# Fitting a nanobody to the β-sheet face of an ATPase domain

A β-sheet is an awkward surface to bind. It offers few deep pockets, and where small polar, charged and hydrophobic side chains lie close together, a partner must cover the greasy ones without stripping water from charges it cannot pair. This was the problem posed by a largely β-strand site on a histidine kinase/HSP90-like ATPase domain-containing protein from Verrucomicrobiota.

Target sequence: MKATPAIAPASRVVLEIRGPVTQAEIAAATTRLMNSLVAPRPVTHLLKTIFVEMAQNVLKHSQNTSAIPAIISITDTVDSFTIHSRNAASPAAARQVAEIVSDTDRLSRTGLVRIRRAELHKPRQPGCAGIGLIEIRRKTGSPVACTISPLSADESIVEITAILRKHDCS

Starting binder, a 115-residue nanobody (VHH): QVQLQESGGGLVQAGGSLRLSCAVSGISFSFFFMYWYRQAPGKQRELVAIILLSGNPEYADSAKGRFTISRDNTKNTVYLQMDNLKPEDTAVYYCNAKYPVHQYWGQGTQVTVSS

Computed backbone of the complex, before any changes:
Amino acid sequence: MKATPAIAPASRVVLEIRGPVTQAEIAAATTRLMNSLVAPRPVTHLLKTIFVEMAQNVLKHSQNTSAIPAIISITDTVDSFTIHSRNAASPAAARQVAEIVSDTDRLSRTGLVRIRRAELHKPRQPGCAGIGLIEIRRKTGSPVACTISPLSADESIVEITAILRKHDCS
Amino acid sequence: QVQLQESGGGLVQAGGSLRLSCAVSGISFSFFFMYWYRQAPGKQRELVAIILLSGNPEYADSAKGRFTISRDNTKNTVYLQMDNLKPEDTAVYYCNAKYPVHQYWGQGTQVTVSS
């Protein structure tokens, strides 16, 4: 039996917002991101889009009274950016998000466009991943994951992770 | 392959302390979000503590003021210091690592707090 090789790439946190998210903070963070990031313009614009969508979702849906504060972070790795968000939500809202992710996980880009159109005909649904999550997958073609962790009887933690690969963007 | 191994559990009297360790192998530790969860018999697995990529700790209400999460990147190890333990802290404690769309679990370590 041989030792497991070291395989994890180096990573760097390039942006982190912790605590209640406000419109002013989103705008300021977006400006800092666009001014400081060294990457081709198509990549940085897509990263901005993903960040804004996930940050707006946190702003709209986070239970800010939770013991676990909301967070949005961006990590720069060798071949990708990882955008991560976390917020507290009701267990029902968390289940809705998980179901949307499960339903869309196997779909092609064309299938995601069809789901997006169907969502636009519905009343606004609560949750942290509705149309925004579908749009992220449609634009990037990359994985979006959602995990749900119970926190208490009345709260779950919803985590959403999106990957933007540096090589697959044009 | 990625492995998470918890240790440091055991039997302790109420009011006592334990320090749990989670050793991580097979990957670089420094870019994972690291979590401690626990599961008491017949209950859902619940979050206890998180240590962020930035190194900042976060705690569920049940753990605040009594538990401390920390990490030692030179040893690829996360710790959970548990002080002032209560019988309701009796559970299997699990270490969890999340890396973008994958997650890894340890096998757990039993903590039993007697009155």

All structures and effects on binding described here came from structure prediction, so they are presumably sensible guesses, but none was measured. Residues are numbered sequentially along each chain, without an antibody numbering scheme. Each variant was made from, and compared with, the best design so far, called the incumbent. The first incumbent, the starting nanobody, had no reliably predicted position on the target.

## Across the three binding loops

When F33T/Y35H was put into the binder's CDR1, predicted affinity fell. Two large aromatic side chains gave way to a small hydroxyl-bearing one and an imidazole. Neither design docked convincingly, so no contact could account for the loss, and the pair was dropped.

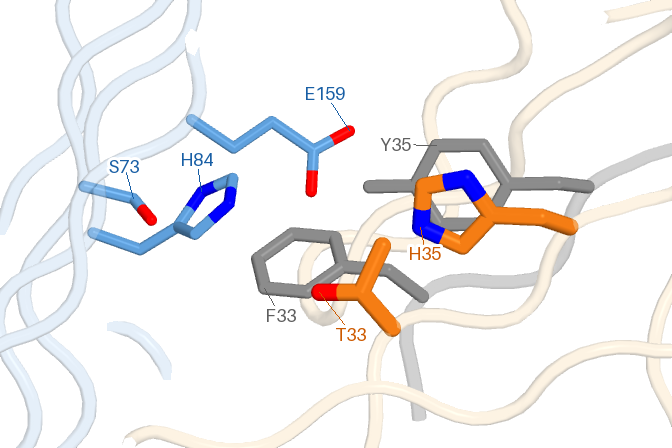
F33T/Y35H with target Ser73, His84 and Glu159; in all close-ups the old side chain is gray, the new one orange and the target's residues blue. Only one of the repeated predictions is pictured each time, with dashes for its possible hydrogen bonds; only those that persist from model to model count as bonds in the text.

With P57L in place in CDR2, modelled binding was weaker than for the incumbent. Leucine frees a backbone angle that proline's ring restrains, which may have loosened the loop, but there was no dependable complex in which to check this.

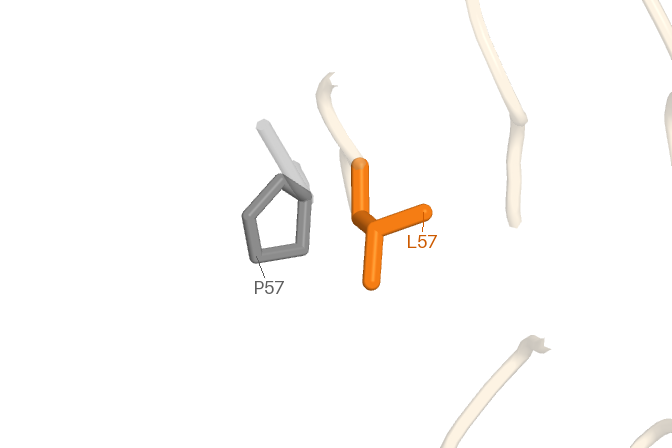
P57L, with no target residue near enough to be drawn.

The predicted outcome for P100A, in CDR3, was a loss. Alanine removed both the ring's nonpolar surface and its hold on the backbone. The binder's placement remained uncertain, leaving the cause open.

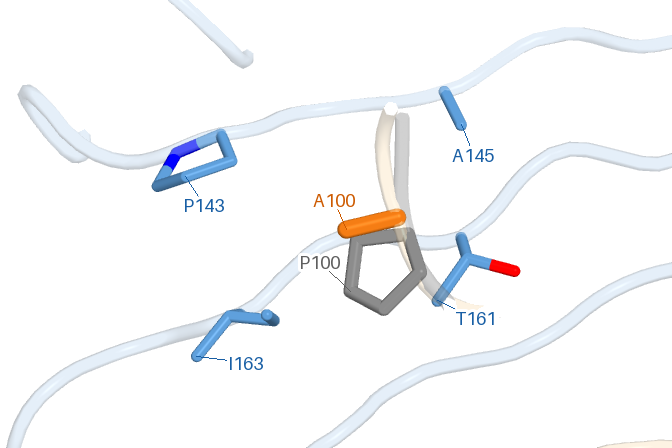
P100A, the old binder laid onto the new pose, with target Pro143, Ala145, Thr161 and Ile163.

Putting G26N/K98R into the binder lowered the expected affinity. A flexible CDR1 glycine acquired an amide side chain, while the CDR3 lysine became a bulkier residue of the same charge. Without a trustworthy pose or separate variants, neither substitution could be singled out.

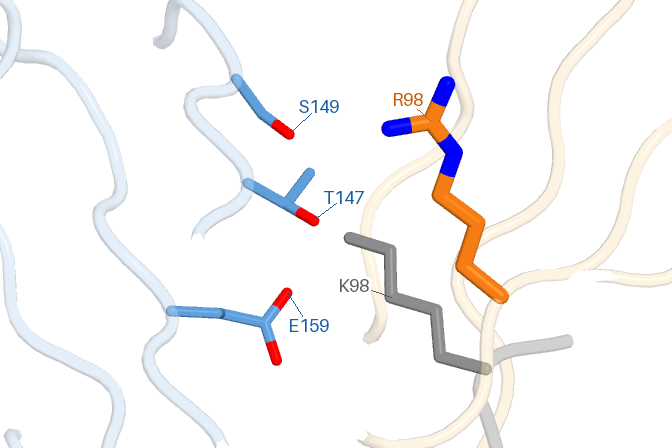
K98R with target Thr147, Ser149 and Glu159.

With I50F in CDR2, predicted binding was weaker than the incumbent's. A branched aliphatic side chain became a larger, flat ring. Added hydrophobic bulk helps only where it fits, although the unsettled docking could not show whether fit was the trouble.

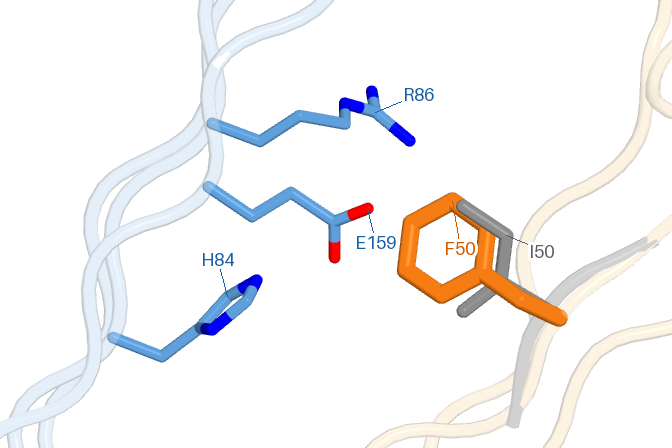
I50F, the old binder laid onto the new pose, with target His84, Arg86 and Glu159.

For F31V/P57Y, the computed result was a loss. The pair removed an aromatic ring from CDR1 and added one to CDR2, and again gave no credible complex. Both variants lacking the binder's Pro57 had fared worse, but here the second substitution clouded the comparison.

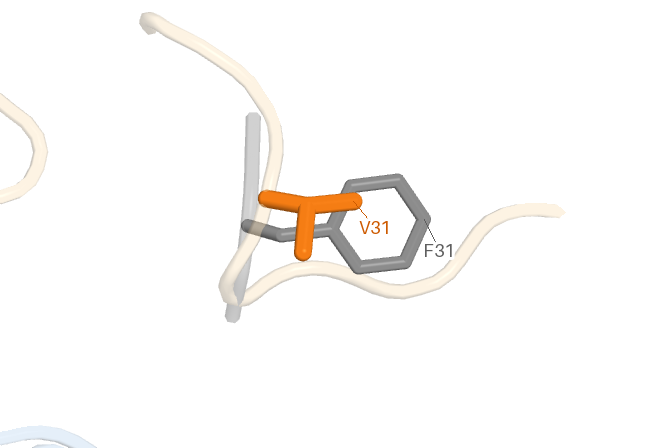
F31V, the old binder laid onto the new pose, with no target residue close enough to draw.

When Q103L went into CDR3, predicted affinity dropped. Leucine is roughly glutamine's size but its side chain cannot form hydrogen bonds. No reliable contacts were available to say whether that mattered.

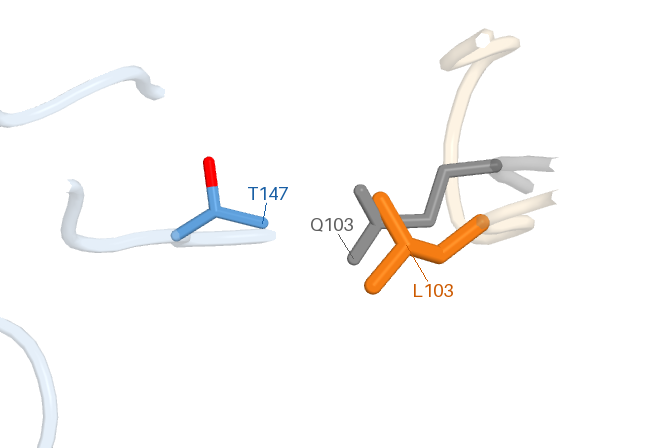
Q103L with target Thr147.

With Y59F at the end of CDR2, binding was modelled as weaker than for the incumbent. Only a hydroxyl group was removed. It might have served the nanobody's own fold or the interface, and the uncertain pose could not distinguish these. The starting sequence remained the incumbent.

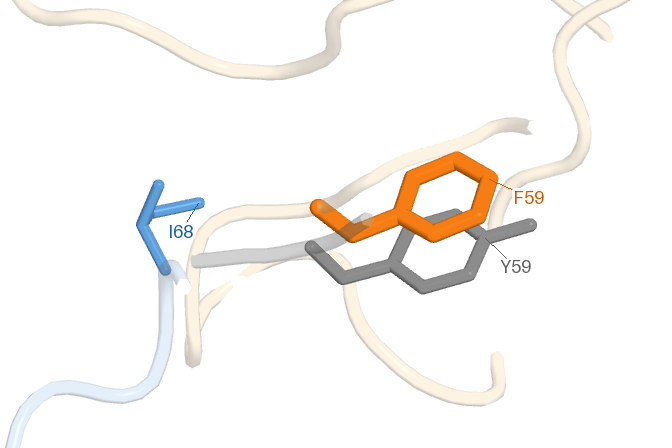
Y59F with target Ile68.

The predicted outcome for G26S, in CDR1, was a gain. The nanobody now adopted a defined pose, yet its Ser26 made no persistent contact with the target, so the benefit was presumably indirect. Serine allows fewer backbone conformations than glycine and may have steadied the loop. Asparagine would also restrict the backbone, but it had been tried only alongside K98R, which could have masked any benefit. G26S was carried forward in the new incumbent.

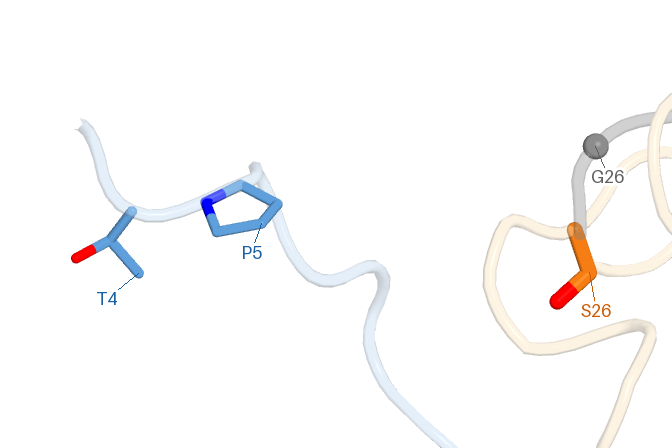
G26S with target Thr4 and Pro5.

## CDR3, CDR1 and the strands of the sheet

When P100G was introduced into this incumbent, predicted affinity fell. The binder's Pro100 had rested against the target's Ile163, a nonpolar strand residue. Glycine has no side chain to offer and makes the backbone much more flexible, and the complex lost its defined pose. Together with the alanine result, this suggested that the ring supplied useful packing, loop shape or both. Proline was kept.

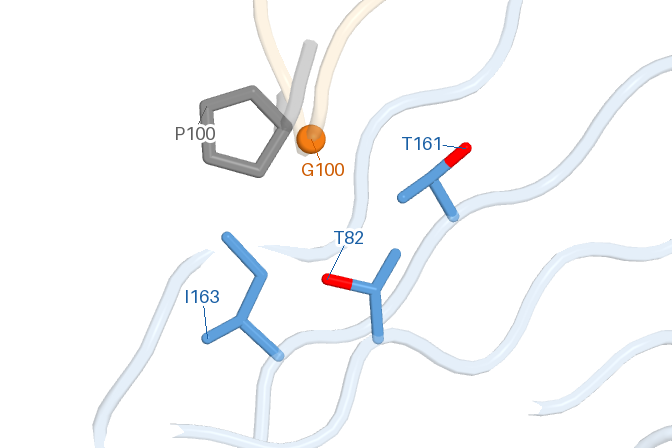
P100G with target Thr82, Thr161 and Ile163.

With Y35I/V101E in place, modelled binding was far weaker than for the incumbent. The binder's Tyr35, in CDR1, had lain against the target's Glu159 and hydrogen-bonded to it, while Val101, in CDR3, had packed against the target's Ala145 and Ile163. The variant no longer docked reliably.

Either substitution offered a plausible cause. Isoleucine's side chain cannot donate a hydrogen bond to a carboxylate, and glutamate brought a charge to a nonpolar patch, where shedding its water would be costly. Their shares could not be separated, and both were discarded.

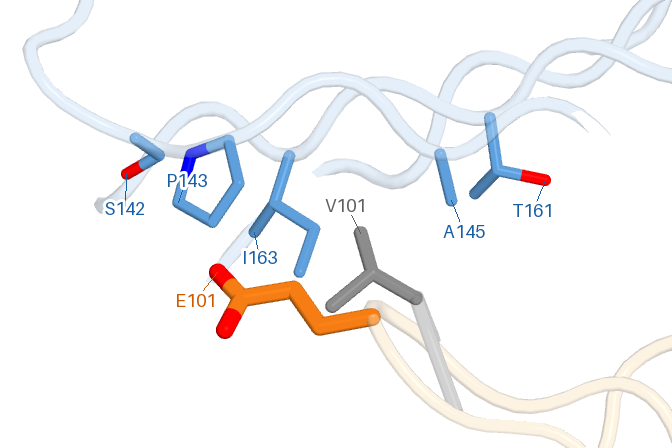
V101E, the variant laid onto the earlier design's pose, with target Ser142, Pro143, Ala145, Thr161 and Ile163.

For F33N/V101L, the predicted outcome was a large gain. The binder's Leu101 kept valine's contacts with the target's Ala145 and Ile163 and also reached Pro143, in a target loop. In CDR1, Phe33 had packed against the target's His84, which the smaller Asn33 only grazed.

The interface also shifted elsewhere. The binder's framework residue Leu47 left the target's Ile68 and met Ser149. In CDR2, Leu53 lost its contact with the target's Thr75, and Ser54 its hydrogen bond to the target's Glu16.

One reasonable inference was that leucine covered the nonpolar patch more fully than valine, a patch that would suit glutamate poorly. Removing the phenylalanine might equally have let the nanobody settle differently, although threonine there had not helped when paired with Y35H. Neither substitution was tested alone, so the credit belonged to the pair, and both passed into the new incumbent.

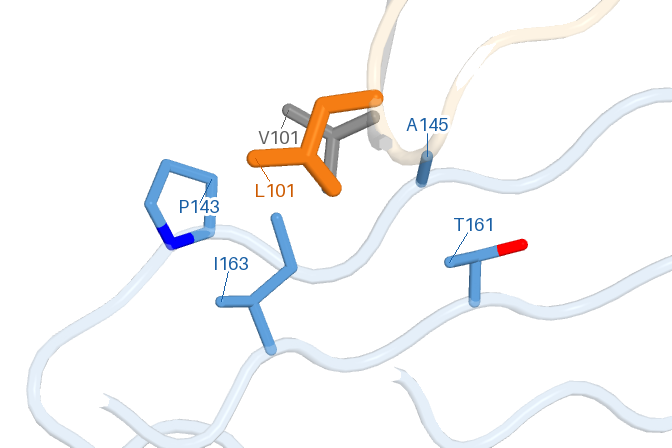
V101L with target Pro143, Ala145, Thr161 and Ile163.

## CDR2 and the target's arginines

When E58D was put into CDR2, predicted affinity rose. The binder's Glu58 had formed salt bridges with the target's Arg18 and Arg86, both on strands, and had packed against Arg18 and the loop residue Pro69. Asp58 kept the salt bridges and the Pro69 contact but gave up the packing on Arg18. Elsewhere, the binder's Leu47 gained a contact with the target's Ile157.

Aspartate carries the same charge on a side chain one methylene shorter. It may have paired with the arginines at a smaller cost in flexibility, or allowed the neighbouring framework to sit more snugly. This variant became the incumbent.

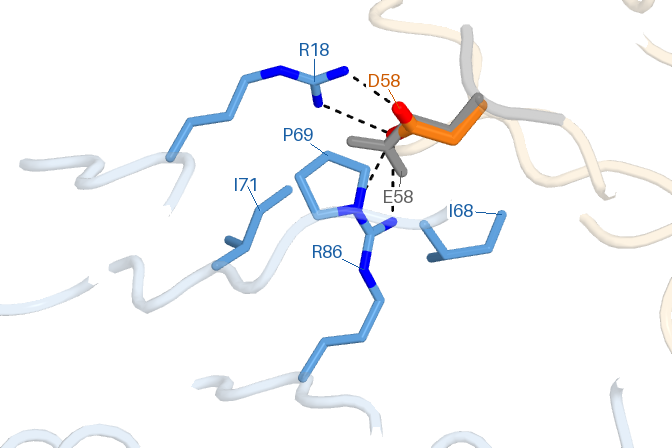
E58D with target Arg18, Ile68, Pro69, Ile71 and Arg86.

## CDR3 and CDR2 on opposite sides of the site

With P100R in place, binding was predicted to be far weaker than for the incumbent. The binder's Arg100 gave up proline's packing on the target's Ile163 and hydrogen-bonded to the target's Ser80, with its positive charge close to the target's Arg165. The binder's Lys98 gained a salt bridge to the target's Glu159, while Leu47 lost its contact with Ile157.

New polar contacts therefore did not guarantee a better design. Charge repulsion probably added to the cost of losing the proline ring, a cost already suggested by alanine and glycine. The substitution was rejected.

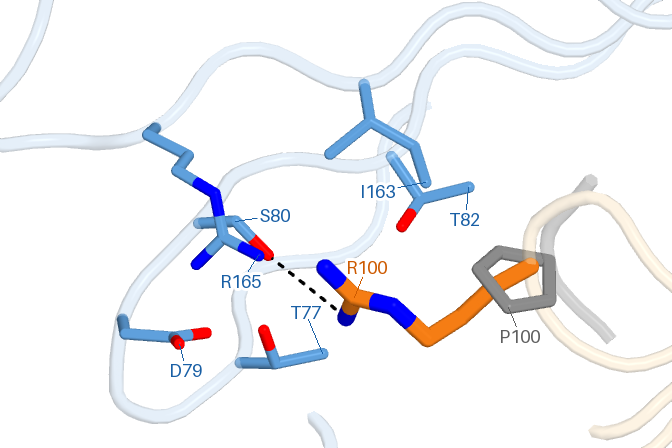
P100R with target Thr77, Asp79, Ser80, Thr82, Ile163 and Arg165.

The computed outcome for D58T/P100I was a large loss, and no dependable pose survived. Threonine is neutral and could not replace the salt bridges from the binder's Asp58 to the target's Arg18 and Arg86. Isoleucine could in principle have packed on the target's Ile163, but it lacks proline's backbone constraint. Either change, or both, might have been responsible, and the incumbent stood.

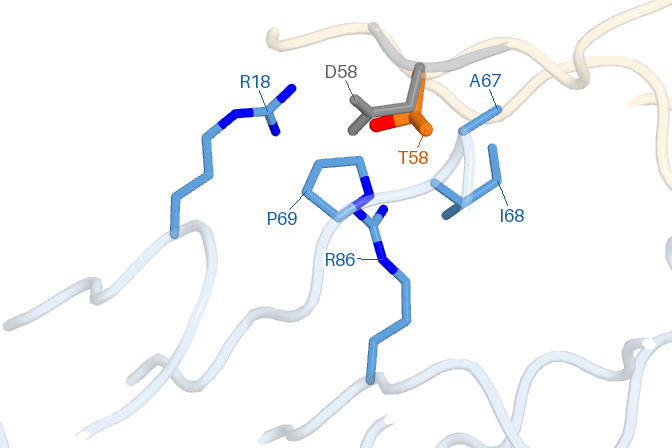
D58T, the variant laid onto the earlier design's pose, with target Arg18, Ala67, Ile68, Pro69 and Arg86.

## What the target wants from a binder

The best design overall carried G26S/F33N/E58D/V101L. It had a confidently modelled interface and was predicted to bind far better than the starting nanobody.

Final sequence: QVQLQESGGGLVQAGGSLRLSCAVSSISFSFFNMYWYRQAPGKQRELVAIILLSGNPDYADSAKGRFTISRDNTKNTVYLQMDNLKPEDTAVYYCNAKYPLHQYWGQGTQVTVSS

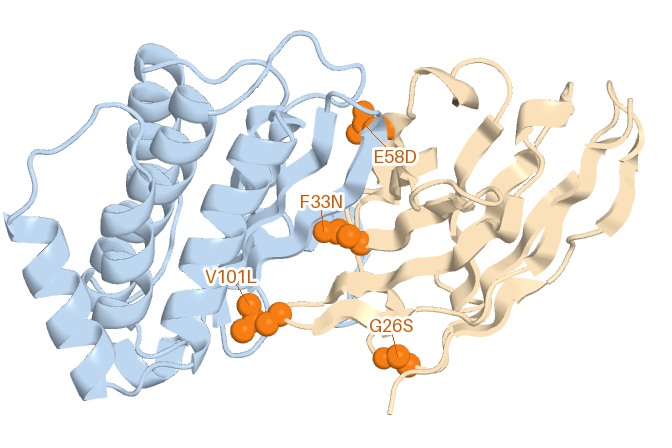
The whole final complex, with the target in pale blue, the binder in pale orange and the side chains that differ from the start as orange spheres.

The predictions favored nonpolar cover for the target's hydrophobic patch. The binder's Leu101 lay across Pro143, Ala145, Thr161 and Ile163, and its Pro100 also rested on Ile163. They favored pairing the target's charges too: an acid at binder position 58, preferably aspartate, for Arg18 and Arg86, and a hydrogen-bond donor such as Tyr35 for Glu159, although that tyrosine was never changed alone. Away from the main contacts, they preferred serine to glycine at binder position 26, and the small, polar Asn33 was accepted alongside Leu101.

The binder's framework contributed through residues that were never varied. Tyr37 hydrogen-bonded to the target's Ser149, and Gln44 lay against Pro150. Leu47 packed on the target's Ser149, Leu151 and Ile157 and made a backbone-to-backbone hydrogen bond with Pro150. Among the binder's loop residues, Phe31 met the target's Thr77, Ile50 met Ile68 and Arg86, Leu53 was again on Thr75, Lys98 met Thr147, and Asn56 hydrogen-bonded to Glu16.

The predictions argued most clearly against replacing the binder's Pro100, especially with a positive charge near the target's Arg165. On the weaker evidence of paired substitutions, they also discouraged putting a charge at position 101, removing the donor at 35 or neutralizing the acid at 58.